Sorbitol dehydrogenase and a nanobody: worked problems in interface design

The target is a sorbitol dehydrogenase from Chloroflexota; the sequence shown may be only one domain of it. The site considered here lies near the start of the chain, where a strand and the loop after it sit beside a helix. The binder is a nanobody, a single antibody domain that makes contact mainly through three loops, CDR1, CDR2 and CDR3. Structures and outcomes alike are computed; no binding was measured in an experiment.

Target sequence: MDILVNNAGVIVVSPIEDVTPEDWDLIFDVNAKGLFFLSQIACVPMRKQSSGKIINMASGAGRTGDAYAAAYSASKATVMSITRCFAMAMGAYNVNVNGIAPGIVRTPFWDKLDDEFAQIFGNDPGDRWNEIAENVVLGRPGVAEDVVPMAIFLAGSGSDYITGQTYNVEGGIVMS

Starting nanobody: EVQLVESGGGLVQAGGSLRLSCVASGIPIRYYLMAWYRQPPGNERDWVATIQLGTIMYADSVKGRFTVSRDNAKNTLYLQMNSLEPEDTATYYCWDLRFDIWGQGTLVTVSS

Predicted structure:
């Protein structure tokens, strides 16, 4: 096992008062608990071979929060902490553990989310994308192609002195 | 009640194939981390494969020979085992991370 990318994630959109224990458990079981234990499994061969790269997908929401995605935001902040913990534990075994915090990235997942927001707030589909694009410093939402080069860098030897870090790839929405 | 029930084990000749099933009751399996483990006779349980939201990992010893899949409509996790070797002889278990629950297991015997 040379490279693990923890990319699984789910979101439920609701105001804080409507968050249910079931939604909370879904989000945390997938975004945090699954990521932790999949990483634990991958660390067995990585420790034995004294090499490996783990890349955890966080989110800008894990840094800033989001009033309509509180459990999701909390889960993605948890991912950043897990990233640091595994980096500390695996450093002696020459294994790097890092994260990526994307901003607003247009994907099938996010298109479904935009439709849900449109139904909640009475907007037309796509209106949220336009609003998001106006607020991104680089003037557009991201696409998967914007995030992939960072993942490739973190998976390769160019990142051998980088561990425990989470990198923003977000077009200027989040500066941390 | 939450249950996992494995089936599809049996006796097979080396080089043969089997498909194991794990039917989940009382919990949905979509999205969630589930795994196959196996316990060779007289040995500890060994990890075989993990699936979460389309991400699949395999142990090096089975990579290329075994395939995990899920049928969400049937709430069933599958393990397709090809090119079976005598070293694959074990009781195979499915596992759900959320509840830390195991099935009863299904025995696979690979004869030379």
């Amino acid at each position: 096992m040379d490279i693990l990318v923890n990319n699984a994630g789910v979101i439920v959109v609701s105001p804080i008062e409507d968050v249910t224990p079931e939604d909370w458990d879904l989000i945390f079981d997938v975004n945090a608990k699954g990521l932790f234990f999949l990483s634990q499994i991958a660390c067995v061969p990585m420790r034995k071979q004294s090499s490996g790269k783990i890349i955890n997908m966080a989110s800008g929401a894990g840094r800033t929060g989001d009033a309509y995605a509180a459990a999701y935001s909390a889960s993605k902040a948890t991912v950043m902490s897990i990233t640091r913990c595994f980096a500390m534990a695996m450093g002696a075994y020459n294994v790097n553990v890092n994260g990526i915090a994307p901003g607003i990235v247009r994907t099938p997942f996010w298109d479904k989310l935009d439709d849900e927001f449109a139904q909640i707030f009475g907007n037309d589909p796509g209106d949220r994308w336009n609003e998001i694009a106006e607020n991104v410093v680089l003037g557009r939402p991201g696409v998967a192609e914007d995030v992939v080069p960072m993942a490739i860098f973190l998976a390769g030897s160019g990142s051998d002195y980088i561990t425990g870090q989470t990198y923003n790839v977000e077009g200027g929405i989040v500066m941390s | 009640e939450v249950q996992l029930v494995e089936s599809g084990g049996g006796l097979v000749q080396a080089g043969g194939s089997l498909r194991l099933s794990c039917v989940a009751s009382g919990i949905p399996i979509r999205y969630y981390l589930m795994a196959w483990y196996r316990q060779p006779p007289g040995n500890e349980r060994d990890w075989v494969a993990t699936i979460q939201l389309g991400t699949i990992m395999y142990a090096d010893s089975v990579k290329g020979r075994f395939t995990v899949s899920r049928d969400n409509a049937k709430n069933t996790l599958y393990l397709q085992m090809n090119s079976l070797e005598p070293e694959d002889t074990a009781t195979y278990y499915c596992w759900d991370l959320r509840f830390d629950i195991w099935g009863q297991g299904t025995l696979v015997t690979v004869s030379s």

Residues are numbered sequentially along each chain as shown, not by an antibody scheme. The starting design has no reliable modelled pose, so what its side chains touch is unknown. Each candidate below is built on the running best, which is at first the starting design.

1. Problem: In CDR1, the candidate carries the changes Y31N and L33A. The contacts of Tyr31 and Leu33 are unknown. Do smaller side chains serve here? Solution: The candidate is predicted to bind more weakly, and the running best stays. Neither Asn31 nor Ala33 gains a dependable pose. Both changes remove apolar bulk, which may cost contact surface, but the pair cannot be separated.

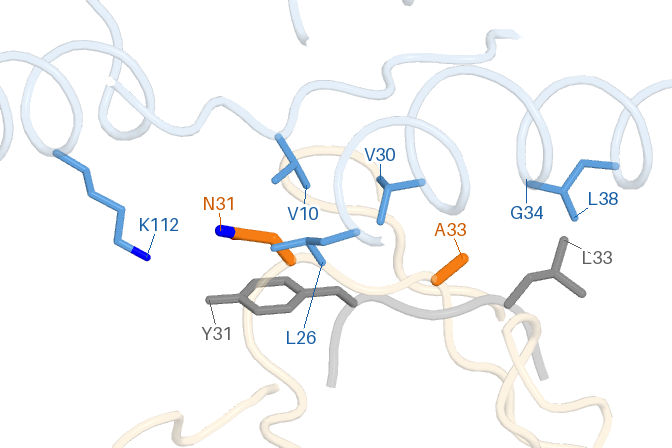
Close-up of Y31N and L33A, with old side chains gray, new ones orange and target residues blue, among them Leu26, Val30, Gly34 and Leu38. Dashes in these pictures mark polar contacts in a single prediction; the description keeps to bonds found in a majority of the models.

2. Problem: Y32I in CDR1 swaps an aromatic ring for an aliphatic chain, and Q52F in CDR2 swaps a polar side chain for an aromatic one. Neither old residue has a trustworthy pose. Does the exchange pay? Solution: It makes almost no difference: predicted binding is about the same, and the running best is kept. Phe52 now rests against the target's Ala8, Val30, Gly34 and Leu38, while Ile32 finds no lasting contact. An apolar residue at 52 evidently can meet this apolar patch, though here without a net gain.

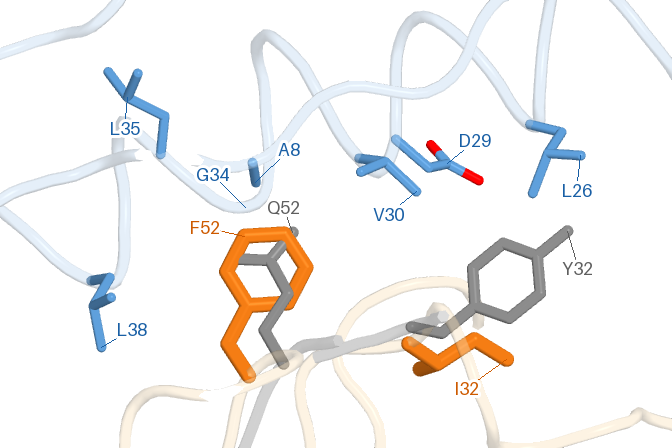
Close-up of Y32I and Q52F, with Ala8, Leu26, Asp29, Val30, Gly34, Leu35 and Leu38 of the target drawn.

3. Problem: L33W enlarges a CDR1 side chain, and L97N makes a CDR3 side chain polar. What the two leucines touch is not known. Is either trade worthwhile? Solution: Together they are predicted to bind more weakly, so the candidate is set aside. No reliable contacts appear for Trp33 or Asn97, and the model offers no firm reason.

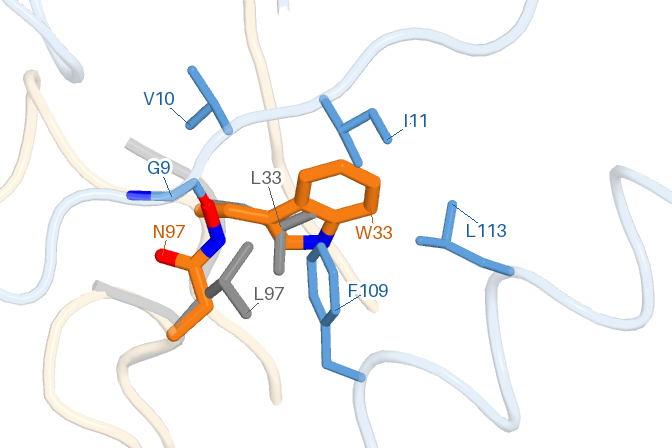
Close-up of L33W and L97N, the old binder laid onto the new pose, with Gly9, Val10, Ile11, Phe109 and Leu113 of the target drawn.

4. Problem: Two tyrosines enter CDR2 through Q52Y and M57Y. The old Gln52 and Met57 have no settled partners. Do two large aromatic side chains with hydroxyl groups help? Solution: The prediction is weaker binding, and the running best is unchanged. Tyr52 and Tyr57 are not placed with confidence either, so the cause stays open.

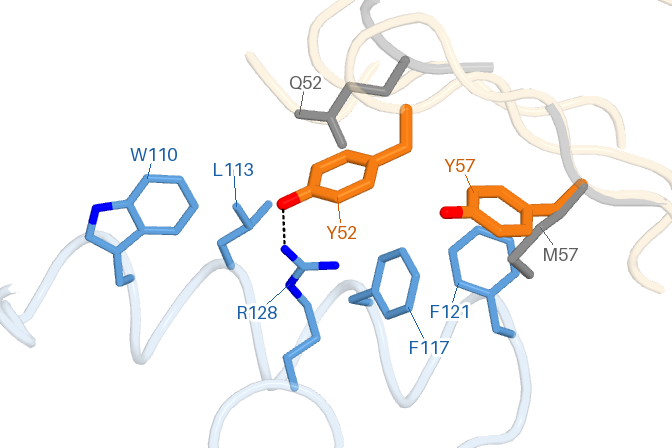
Close-up of Q52Y and M57Y, the old binder laid onto the new pose, with Trp110, Leu113, Phe117, Phe121 and Arg128 of the target drawn.

5. Problem: The same two CDR2 positions now take Q52T, a smaller polar residue, and M57W, a much larger aromatic one. The old contacts are still unknown. Which way does the balance fall? Solution: Again the candidate is predicted to bind more weakly and is not carried forward. Neither new side chain has a dependable pose, and the two effects cannot be told apart.

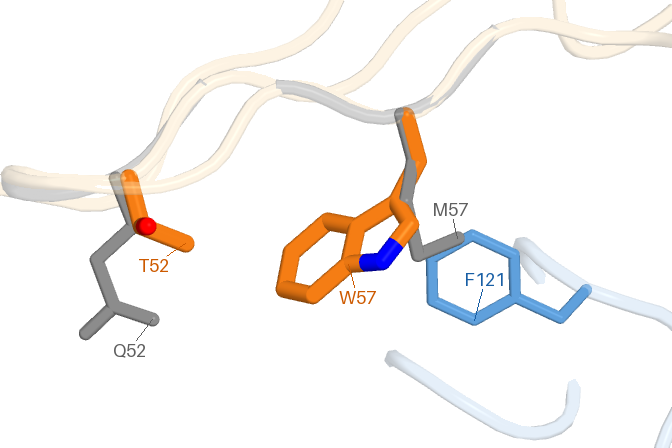
Close-up of Q52T and M57W, the old binder laid onto the new pose, with Phe121 of the target drawn.

6. Problem: Both neighboring tyrosines of CDR1 are replaced, by Y31L and Y32R. Their partners are not established. Can an aliphatic and a positively charged side chain stand in for two aromatic ones? Solution: Not according to the prediction, which is for weaker binding; the running best remains. With no reliable contacts for Leu31 or Arg32, losing both rings at once is only a possible reason.

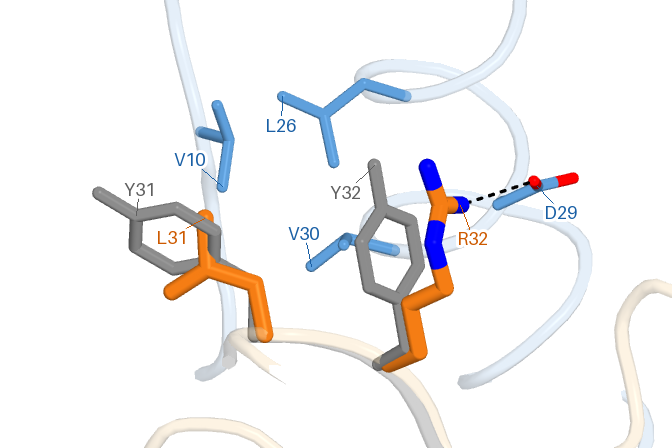
Close-up of Y31L and Y32R, with Val10, Leu26, Asp29 and Val30 of the target drawn.

7. Problem: T50Q lengthens a polar side chain in CDR2, and L97Y puts an aromatic ring in CDR3. Neither Thr50 nor Leu97 has a known contact. Does the added size find a use? Solution: This candidate, too, is predicted to bind more weakly and is dropped. Gln50 and Tyr97 have no confident placement, so the contacts do not explain the loss.

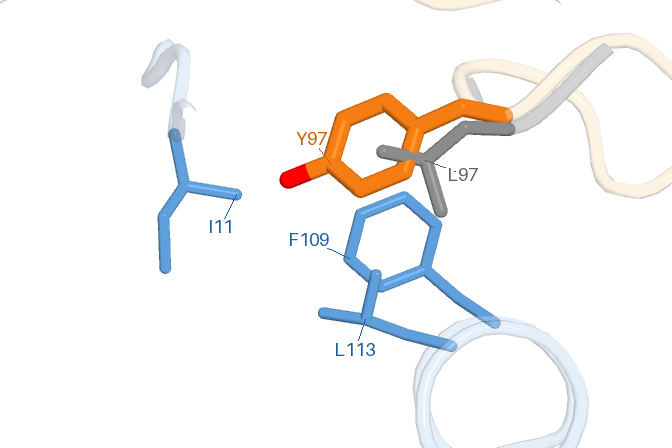
Close-up of L97Y, the old binder laid onto the new pose, with Ile11, Phe109 and Leu113 of the target drawn.

8. Problem: L33D brings a negative charge into CDR1, while L97V shortens an apolar side chain in CDR3. The leucines' own contacts are unresolved. Are charge and trimming tolerated? Solution: Predicted binding is weaker, and the running best stands. Asp33 and Val97 lack a trustworthy pose. A charge in place of an apolar side chain may be costly, but L97V came with it and could share the blame.

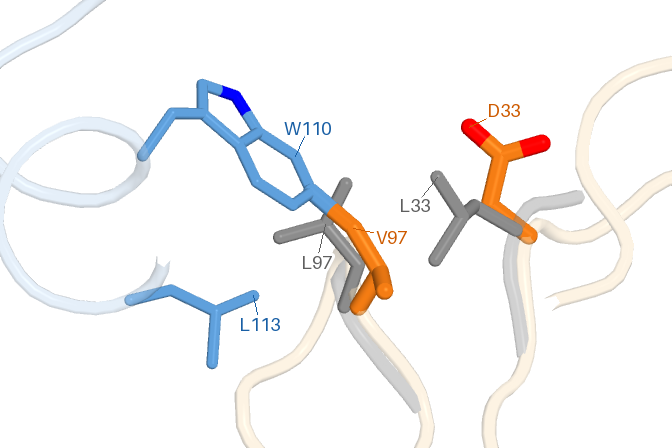
Close-up of L33D and L97V, the old binder laid onto the new pose, with Trp110 and Leu113 of the target drawn.

9. Problem: Two polar CDR2 residues become leucines through Q52L and T55L. What Gln52 and Thr55 touch is unknown. Does a greasier loop suit the target? Solution: The candidate is predicted to bind far more tightly and becomes the running best. Leu52 settles against the target's Ala8, Val30 and Gly34, and Leu55 against Ala8 and Leu38. Apolar side chains probably match this apolar surface; how much each leucine adds is not shown.

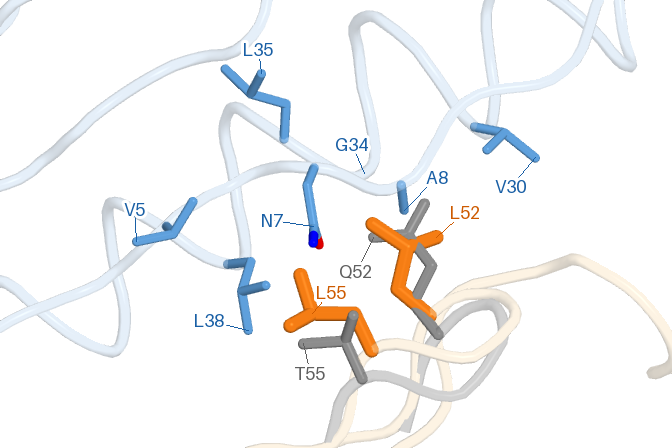
Close-up of Q52L and T55L, with Val5, Asn7, Ala8, Val30, Gly34, Leu35 and Leu38 of the target drawn.

10. Problem: Y31K replaces the CDR1 tyrosine that lies against the target's Leu26, and L55W replaces the CDR2 leucine that meets Ala8 and Leu38. Do a charge and a larger ring system fit in? Solution: Far weaker binding is predicted, and the running best is kept. Neither Lys31 nor Trp55 has a reliable pose. Lysine's charge is a poor match for Leu26 and tryptophan may be too large beside Ala8, but the pair does not say which matters more.

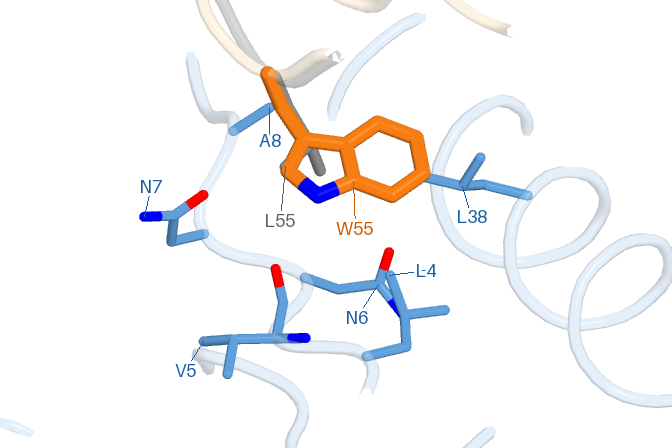
Close-up of L55W, the variant laid onto the earlier design's pose, with Leu4, Val5, Asn6, Asn7, Ala8 and Leu38 of the target drawn.

11. Problem: R30E reverses a charge in CDR1, and G54D adds a negative one in CDR2. Neither Arg30 nor Gly54 keeps a steady contact with the target. Can such changes matter? Solution: The candidate is predicted to bind more tightly and is the new running best. Yet Glu30 and Asp54 make no steady contact either, so the contacts leave the gain unexplained.

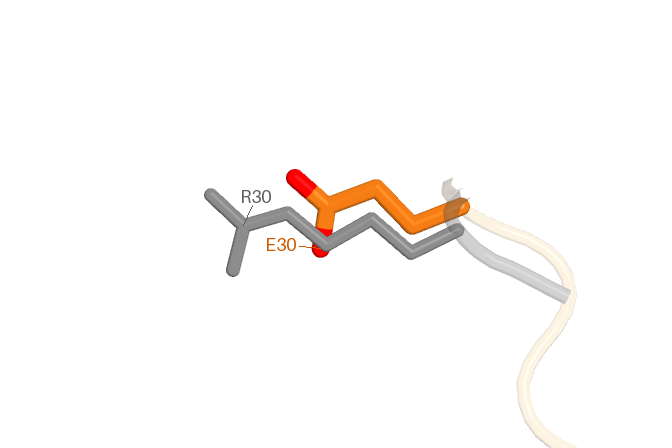
Close-up of R30E, where no target residue is close enough to be drawn.

12. Problem: M57I alters a CDR2 side chain that touches the target's Met1, Leu38, Ile41 and Ala42. D100N removes a charge in CDR3 from a residue without steady contact. Is the shorter, branched side chain enough at 57? Solution: Tighter binding is predicted, and this candidate takes over as the running best. Ile57 keeps Met1 and Leu38 but gives up Ile41 and Ala42, while Asn100 still touches nothing steadily. Fewer contacts do not explain a gain, and the share of each change is unknown.

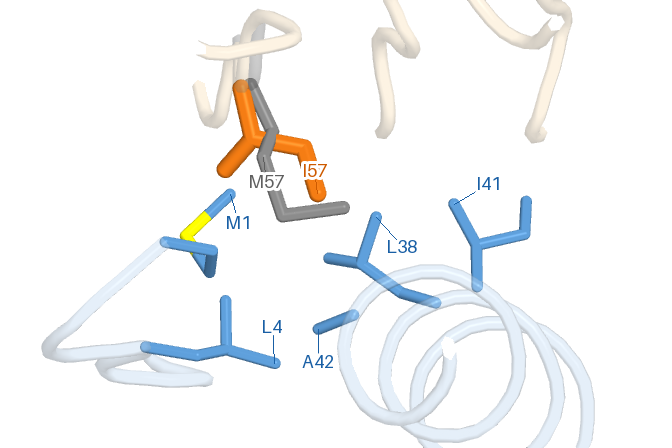
Close-up of M57I, with Met1, Leu4, Leu38, Ile41 and Ala42 of the target drawn.

13. Problem: L55W replaces the leucine set against the target's Ala8 and Leu38, and Y58M replaces a tyrosine that only grazes Met1. Both lie in or beside the CDR2 contact area. What follows? Solution: The candidate is predicted to bind far more weakly, leaving the running best in place. Trp55 and Met58 both lose a dependable pose. Tryptophan's bulk is a plausible cause, although Y58M may contribute.

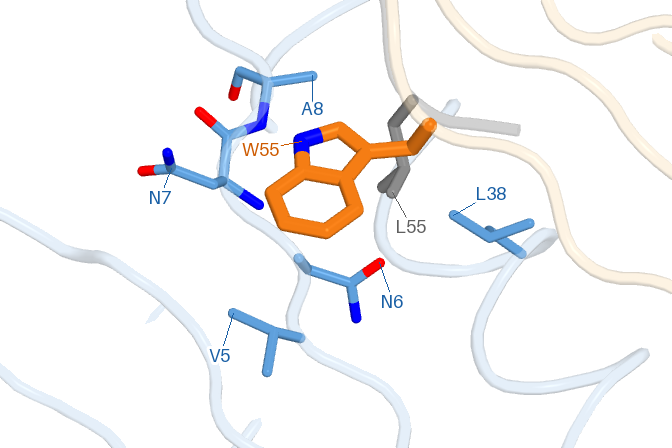
Close-up of L55W, with Val5, Asn6, Asn7, Ala8 and Leu38 of the target drawn.

14. Problem: L52N makes polar a CDR2 residue that sits against the target's Ala8, Val30 and Gly34. I57M returns methionine to a position where isoleucine meets Met1 and Leu38. Can the loop absorb both? Solution: Much weaker binding is predicted, and the running best holds. Asn52 keeps only slight contact with Ala8, Val30, Gly34 and Leu38, whereas Met57 reaches Met1, Leu4, Leu38 and Ala42. The likelier weak point is the polar asparagine on an apolar patch, though the pair does not prove it.

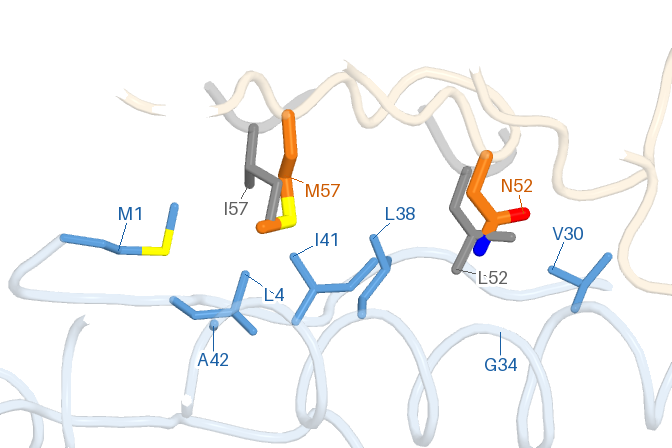
Close-up of L52N and I57M, with Met1, Leu4, Val30, Gly34, Leu38, Ile41 and Ala42 of the target drawn.

15. Problem: Y32W enlarges the CDR1 aromatic residue that touches the target's Leu26 and Asp29, and L52F puts a ring where leucine meets Ala8, Val30 and Gly34. Is there room for both? Solution: Apparently not: the candidate is predicted to bind far more weakly and is rejected. No confident pose survives for Trp32 or Phe52. The extra size may be hard to accommodate, but which change does the harm is unresolved.

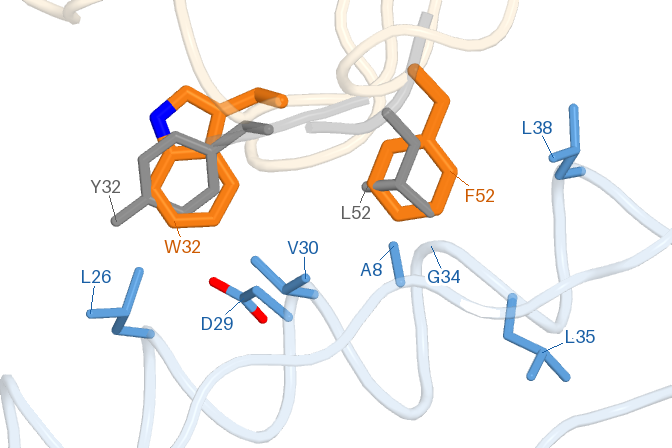
Close-up of Y32W and L52F, with Ala8, Leu26, Asp29, Val30, Gly34, Leu35 and Leu38 of the target drawn.

16. Problem: Y31K takes away the tyrosine resting on the target's Leu26, and L97I reshapes the CDR3 leucine that touches Lys33 and Phe37. Do the substitutes hold these contacts? Solution: Only in part, and weaker binding is predicted, so the running best stays. Lys31 just grazes Leu26 and Val30; Ile97 keeps Phe37 but loses Lys33. The thinner contact at both positions may explain the loss.

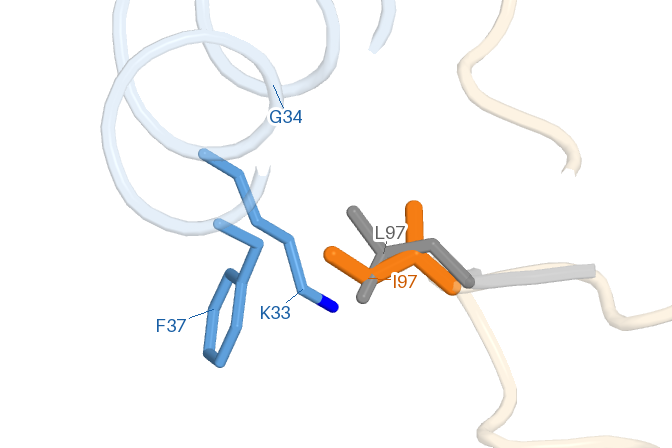
Close-up of L97I, with Lys33, Gly34 and Phe37 of the target drawn.

The overall best is therefore the candidate from problem 12, which carries R30E, Q52L, G54D, T55L, M57I and D100N. It is predicted to bind far more tightly than the starting design, and its modelled interface is confident.

Final nanobody: EVQLVESGGGLVQAGGSLRLSCVASGIPIEYYLMAWYRQPPGNERDWVATILLDLIIYADSVKGRFTVSRDNAKNTLYLQMNSLEPEDTATYYCWDLRFNIWGQGTLVTVSS

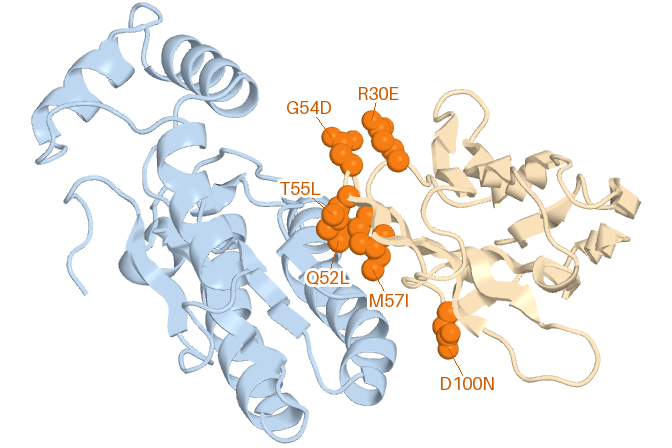
The whole final complex, with the target pale blue, the binder pale orange and the side chains that differ from the start shown as orange spheres.

What does this target want from a binder? The predictions favor an apolar CDR2 against its first strand, the following loop and the neighboring helix. Leu52 meets Ala8, Val30 and Gly34; Leu53 meets Ala8 and Val10; Leu55 meets Ala8 and Leu38; and Ile57 meets Met1 and Leu38. Thr50 also touches Leu38. Medium-sized aliphatic side chains look best at 52 and 55. Polar residues at 52 and tryptophan at 55 appear only in candidates that fare worse than the final design, always with a partner change. Phenylalanine at 52 gives no gain in one pairing and a large predicted loss in another.

Around this core, Tyr31 rests on Leu26, Tyr32 on Leu26 and Asp29, and Leu33 on Gly34 and Leu38. In CDR3, Leu97 touches Lys33 and Phe37, and Arg98 lies against Asp29, where opposite charges may help. From the framework, Trp47 covers Met1 and Ile41, and the side chain of Asp60 hydrogen-bonds to the backbone of Met1. The predictions favor keeping Tyr31, Leu33 and Leu97: every replacement tried there comes out weaker, though never alone, and mostly before a reliable pose existed. Tyr32 is less certain, since isoleucine there, paired with Q52F, changes little. The gains that came with positions 30, 54 and 100 are a reminder that predicted improvement can arrive without any visible contact to explain it.